Target, the bacterial protein-export chaperone SecB: MSTTPPVDQPNQDLNQALNTLLATPLQVQAQYIKDLSFENPRVLEVLGKGLTTPPQLAVNIEVQAQGIGENHYEVILNTSVKAGGVENADQKKEDKDAGAAEGLFFLIELSYGGVFSLPKLPPEVLKPFLLIECPRLLFPFVRGIISDITKDSGLPPVLLAPVNFLELYEKGAQASKEAETPSKS

Starting minibinder: QPSYYSYQNFRITFEVRDENGNLYRVRVSLRILERDGLRRITFRVFIYDENGRLVFFEEEVEEYRFRRQ

The two are predicted to dock like this:
């Protein structure tokens, strides 16, 4: 059998269908802030003391995706940014992290969403779109909002680190296949 | 000099079904921890059955030095 792709190779037909679907525009129907809170209770202290040591930051980002009818989906990036009052992630709680108790400088909670229209897709293609492509489109806006808000915190602005959404999804998908392997023994 | 750290977690959750139709929930997290010029990247995968019981766990860690300038 030739290594040249002949007419009867089924994998090329699937790849062409996927390329056609990917070439079909992903329709962003709306983008919005669904919820936003910013608490900056120690701003006068920050300004008055001229703090030179940046506080510890804890950033948490989670993707939610949900069908909302007829090939429409809402994808939300739930983001929190805490400056100060952060427990050392490498320490146990019973260690009594009293020496690092700076207290909270500010807290941001942001739910940033979008409504996406997709063609009817098999679940194996739909999941990657919702968990890779949709968050990838929304994340720059979340980065911008966080940066803009934190410019007015009295502290240097926060720039969220980039995320490889493809790698994240692929690790989960690969692990799911590995978990199925022990059921064959 | 006190230790300094910052971290960013990113999480996704999705569902999969096995050949018999059993439902599982997959959670994947990425943590970027920065401390004293060291960056640690941790991937964790958790898989839960329909009853919420953890049935699979995997972790990968990469660590390297970087400069903040």

The site combines an exposed target strand (L57 to V63), nearby loops around P54 and P156 to V163, and helices bearing K127, L131 and E167 to E180. The binder's first strand pairs with the target strand, while its other strands cover the helix that runs from E167. All structures and binding outcomes here are model predictions, not laboratory measurements.

Each design mutates the parent sequence, meaning the best binder so far. Mutated positions always belong to the binder.

Problem: Binder F14 rests against target K127, L131, Y169 and G172, and the backbone of E15 hydrogen-bonds to target K127. If you ordered F14→L/E15→Q, would you expect better or worse binding?

Solution: Worse; predicted binding drops sharply, and the parent stays. The model finds no reliable placement for the binder. Leucine may be a poor substitute for the flat ring, though the lost charge at position 15 could also matter.

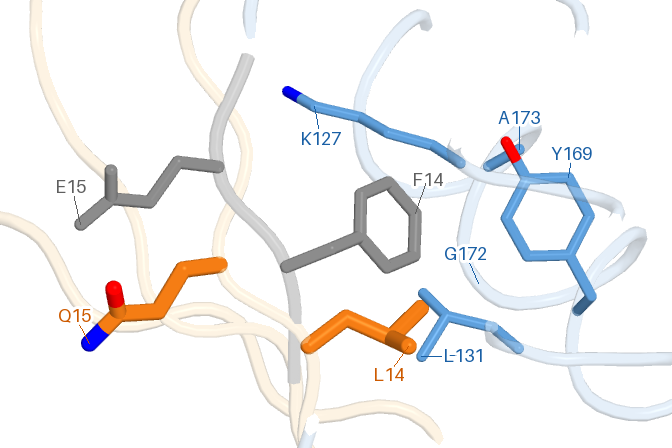
F14→L/E15→Q near target K127, L131 and Y169, with old side chains gray, new ones orange and target residues blue. Each close-up shows one of several predicted models, with close polar atoms joined by dashes; the text counts only contacts that most of the models share.

Problem: Binder F10 sits among target I61, V63, V163, F165 and L168, while V45 meets target K171, G172 and A175. Would F10→W/V45→I bind better or worse than the parent sequence?

Solution: Far worse than the parent, by prediction, with no trustworthy pose. Both mutations add bulk, so crowding at either position is plausible.

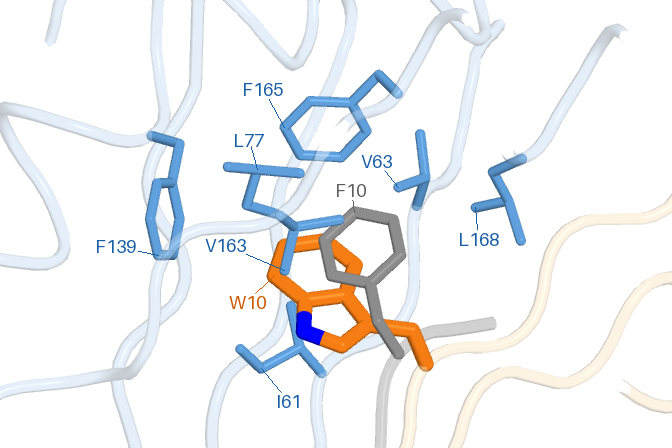
F10→W beside target I61, V63, V163, F165 and L168.

Problem: Binder S6 only grazes target L57, and E62, on the fourth strand, has no steady partner. Does S6→G/E62→R sacrifice binding strength?

Solution: No, predicted strength improves, and this becomes the parent sequence. R62 forms a salt bridge with target E167, despite lying near the positive K171. G6 still grazes target L57, while binder Y4 gains contact with target L57 and P156, and binder R11 loses its hydrogen bond to target N60. The charge reversal is an appealing explanation, but glycine may also help Y4 settle.

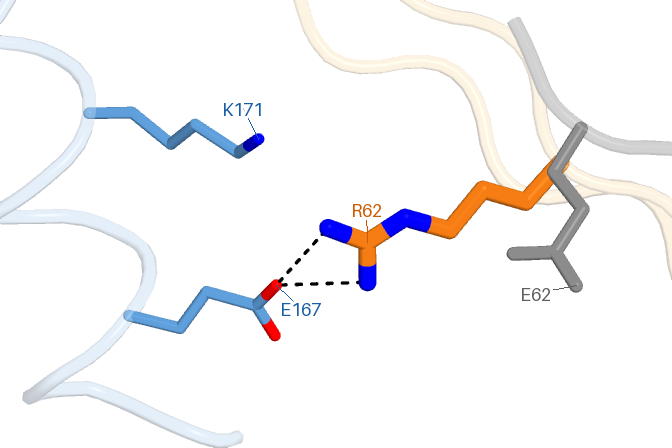
E62→R with target E167 and K171.

Problem: Binder N9 pairs through its backbone with target V59 and I61 and hydrogen-bonds to target N60. On the second strand, V26 touches target G172. Would ordering N9→D/V26→A get you a better or worse binder?

Solution: Worse; modelled binding falls steeply. D9 pairs with target L57 and V59 instead, so the strand has slipped, and binder Y5 replaces Y4 against target P156. A26 loses steady contact. Either the altered hydrogen bonding or the reduced packing could loosen the original alignment.

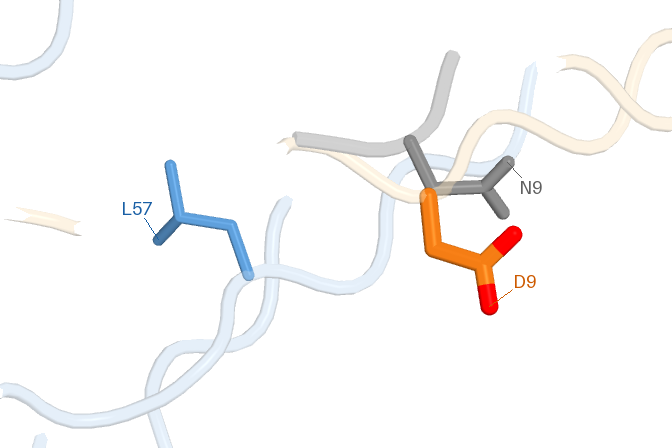
N9→D near target L57, with the old binder laid onto the new pose.

Problem: In the parent, binder F10 contacts target I61, V163, F165 and L168, and L30, on the second strand, brushes target V163 and L168. Would F10→N/L30→M bind better or worse?

Solution: Better than the parent, the model predicts, and both mutations carry forward. N10 keeps only target V163 as a partner, and M30 lightly touches target E167 and L168. These sparser contacts do not explain the gain, although the ring may have been a tight fit.

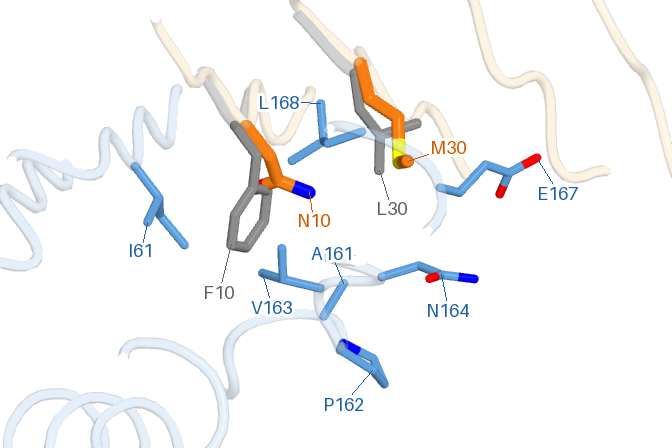
F10→N/L30→M near target I61, V163, E167 and L168.

Problem: Binder Q1 grazes target P156, and R62 forms its salt bridge with target E167. Does Q1→E/R62→K cost binding strength?

Solution: No, predicted strength is preserved, and the parent stays. K62 keeps the salt bridge, suggesting that either positive side chain serves. E1 has no steady contact, while binder S3 now reaches target P156.

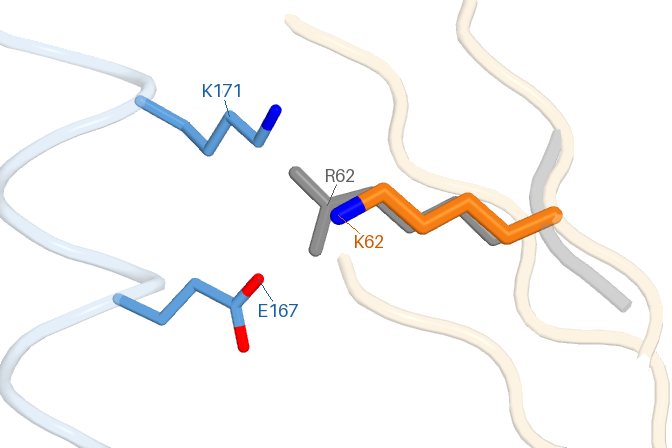
R62→K with target E167 and K171.

Problem: Binder Q8 lies against target V59, I61 and A161 and hydrogen-bonds to the A161 backbone. R44, on the third strand, skims target D90. If you ordered Q8→V/R44→E, should binding rise or fall?

Solution: It is predicted to fall a long way. V8 still touches target V59 and A161 but loses I61 and the hydrogen bond, and E44 has no steady partner. Valine probably lacks the reach and polar tip needed here, though the charge reversal may contribute.

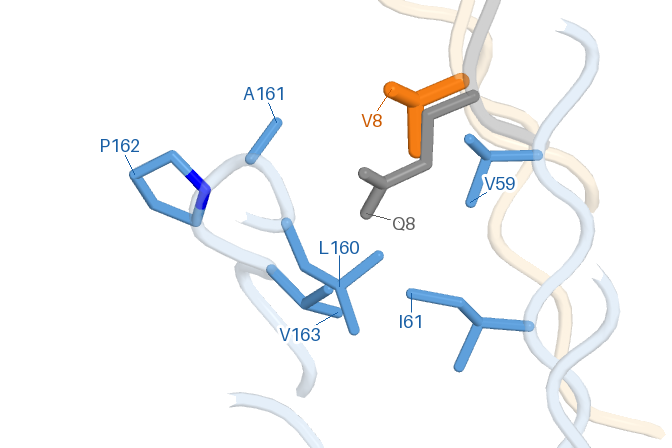
Q8→V beside target V59, I61 and A161.

Problem: Binder F14 still contacts target K127, L131, Y169 and G172, while M30 brushes target E167 and L168. Would F14→A/M30→N bind better or worse than the parent sequence?

Solution: Worse than the parent, as computed. A14 scarcely reaches target K127 and L131, and binder V16 loses target S176, although N30 now rests on target L168. Lost ring packing is a likely cause. Yet the earlier leucine design fell further, so size at position 14 cannot explain everything.

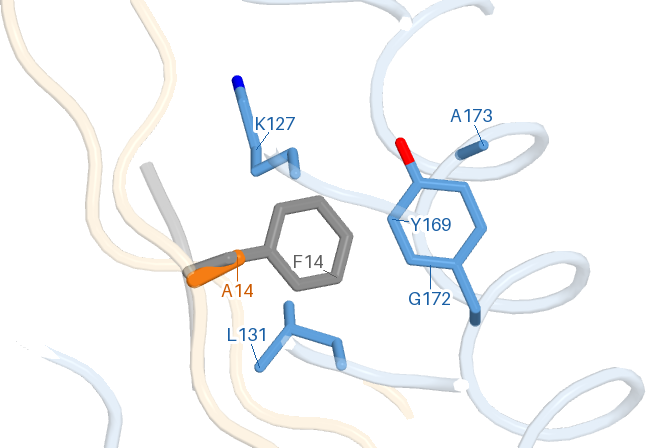
F14→A near target K127, L131, Y169 and G172.

Problem: Binder Y4, in the opening loop, nestles among target P54, P55, L57, P156 and V158 and hydrogen-bonds to the P156 backbone. I12 contacts target V63, L168 and Y169. Does Y4→M/I12→F sacrifice binding strength?

Solution: Yes, much of the predicted strength goes, and no dependable pose remains. Methionine lacks tyrosine's hydroxyl and its ring, which suits prolines, while phenylalanine may overfill the space at position 12. Either could be responsible.

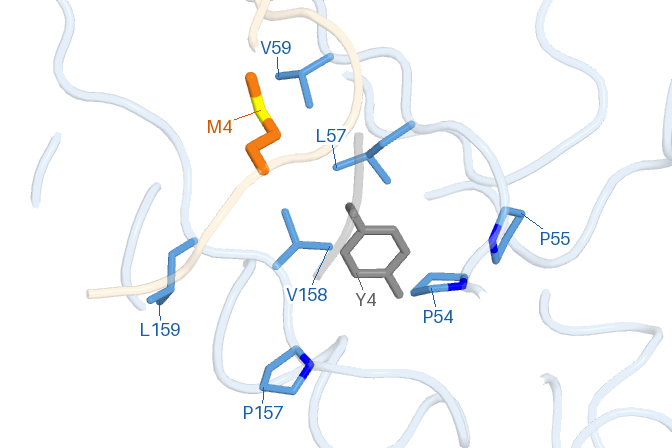
Y4→M near target P54, P55, L57 and V158, with the variant laid onto the earlier design's pose.

Problem: Binder I12 and F14 together cover target V63, K127, L131, L168, Y169 and G172. Would an order for I12→H/F14→E bring better or worse binding?

Solution: Much worse, the model expects, and it cannot place the binder with confidence. Burying polar and charged groups against this largely hydrophobic surface is probably costly, even with target K127 nearby.

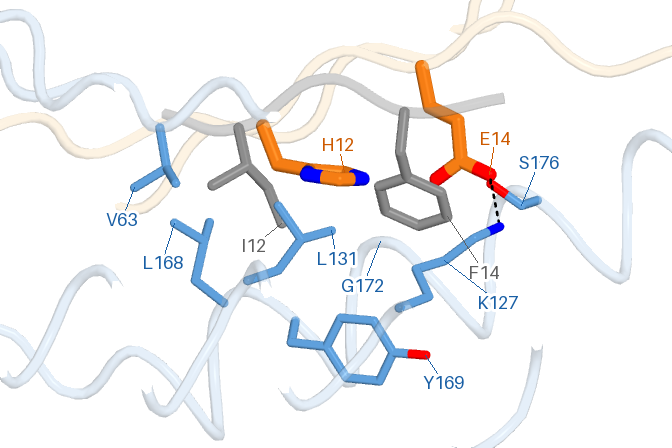
I12→H/F14→E near target V63, K127, L131, L168 and Y169.

Problem: Binder N10 touches target V163. R11 pairs through its backbone with target I61 and V63 and leans on target E62. Would N10→G/R11→N bind better or worse?

Solution: Neither; predicted binding is about the same, so the parent stays. G10 grazes target I61, V163 and L168. N11 keeps its predecessor's contacts and adds a hydrogen bond to the target I61 backbone, while binder N9 gains packing on target N60. This stretch seems to rely mainly on backbone pairing.

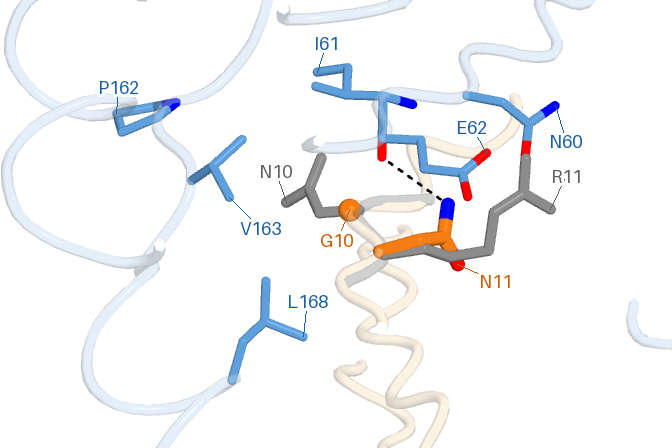
N10→G/R11→N beside target N60, I61, E62 and V163.

Problem: Binder Y5 rests on target Q56 and pairs with the backbone of target L57, while R62 bridges to target E167. Does Y5→F/R62→P give up binding strength?

Solution: Yes, the predicted loss is large. The pose shifts, leaving F5 grazing target I68 and P62 without a partner. Binder D18, V45 and F56 lose helix contacts, though binder V28 gains target K171. Proline removes the salt bridge and may distort its strand, but the missing tyrosine hydroxyl cannot be ruled out.

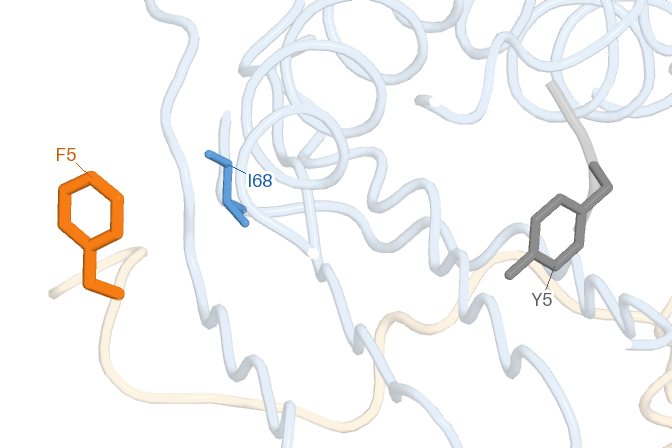
Y5→F near target I68, with the old binder laid onto the new pose.

Problem: Binder Q8 contacts target V59 and I61 and hydrogen-bonds to the backbone of target A161. R31, on the second strand, skims target D90. If you ordered Q8→L/R31→K, would you expect better or worse binding?

Solution: Worse; computed binding drops heavily, with no credible pose. The lysine swap is conservative and peripheral, so suspicion falls on leucine, which, like valine, cannot make glutamine's side-chain hydrogen bond.

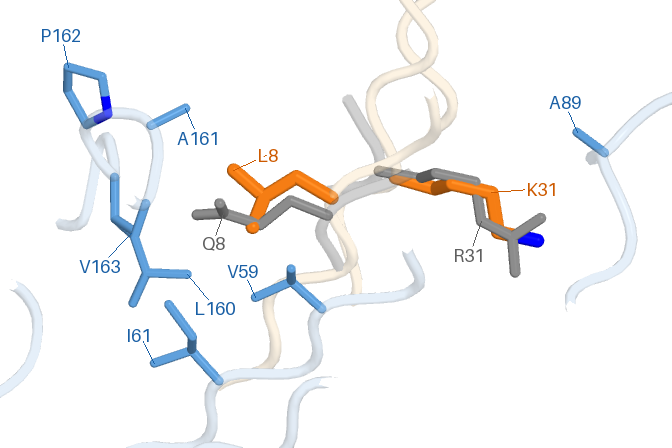
Q8→L/R31→K near target V59, I61, A89 and A161.

Problem: Binder R31 skims target D90, and F43, on the third strand, lies against target E167 and K171. Would R31→L/F43→M bind better or worse than the parent sequence?

Solution: Neither; the prediction is about the same, and the parent stays. L31 has no steady contact, M43 meets target L168 and K171, and binder M30 settles on target E167. Binder N9 loses its hydrogen bond to target N60, while binder R62 no longer lies close to target K171. Flexible methionine seems an adequate replacement for the ring, and R31 appears dispensable.

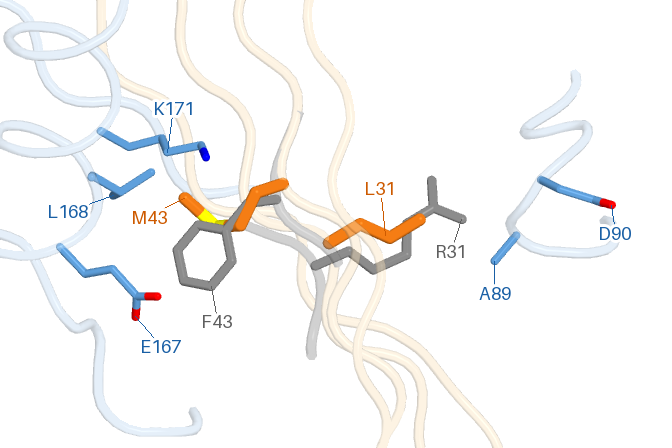
R31→L/F43→M near target D90, E167, L168 and K171.

Problem: Binder N10 touches target V163, and the backbone of E15 hydrogen-bonds to target K127. Does N10→H/E15→D sacrifice binding strength?

Solution: Yes, predicted strength declines. H10 adds contact with target I61 and D15 keeps the backbone bond, but binder V16 loses target S176. A ring may again crowd position 10, or aspartate may suit the strand poorly; the contacts do not settle which.

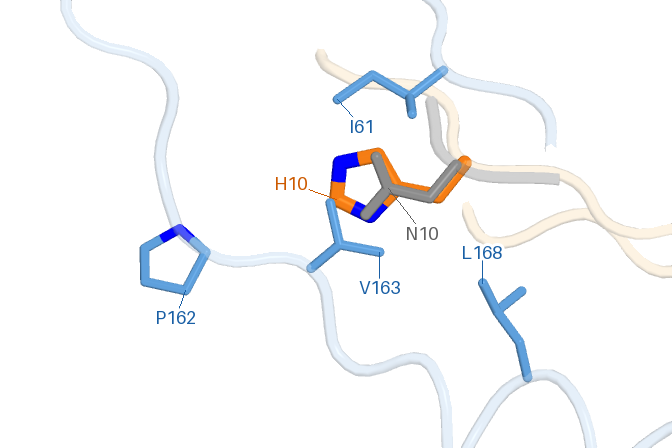
N10→H beside target I61, V163 and L168.

The best design carries S6→G/F10→N/L30→M/E62→R and is predicted to bind far better than the start, with a confidently modelled interface.

Final sequence: QPSYYGYQNNRITFEVRDENGNLYRVRVSMRILERDGLRRITFRVFIYDENGRLVFFEEEVREYRFRRQ

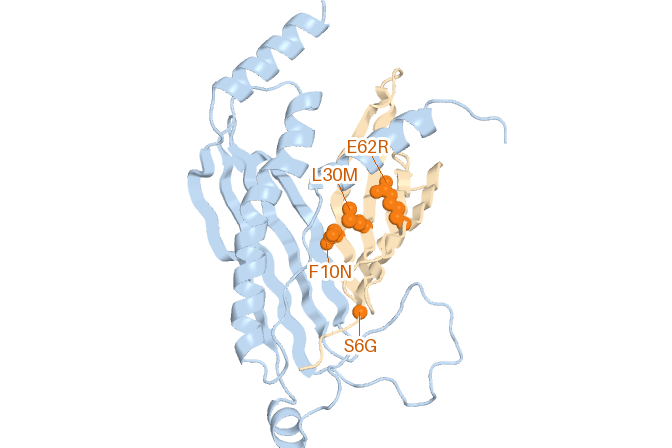
The whole final complex, with the target pale blue, the binder pale orange and side chains that differ from the start as orange spheres.

The predictions favor a binder whose residues 5 to 11 pair with target L57 to V63, held in register by well-fitted side chains. Since mutations came in pairs, each individual preference is an inference. The favored choices are tyrosine at binder position 4 among the target's prolines, glutamine at 8 to reach the target A161 backbone, and hydrophobic I12 and F14 against target V63, L131, L168 and Y169. Small side chains, asparagine or glycine, suit position 10, and arginine or lysine at 62 complements target E167. Binder V26, V28, V45, I47 and F56 cover the target helix, while positions 1, 11, 31 and 43 tolerate the changes tried.

The predictions argue against aliphatic replacements for binder Q8, rings at 10, polar groups at 12 and 14, and proline at 62, and they suggest caution with any mutation that could shift the strand pairing.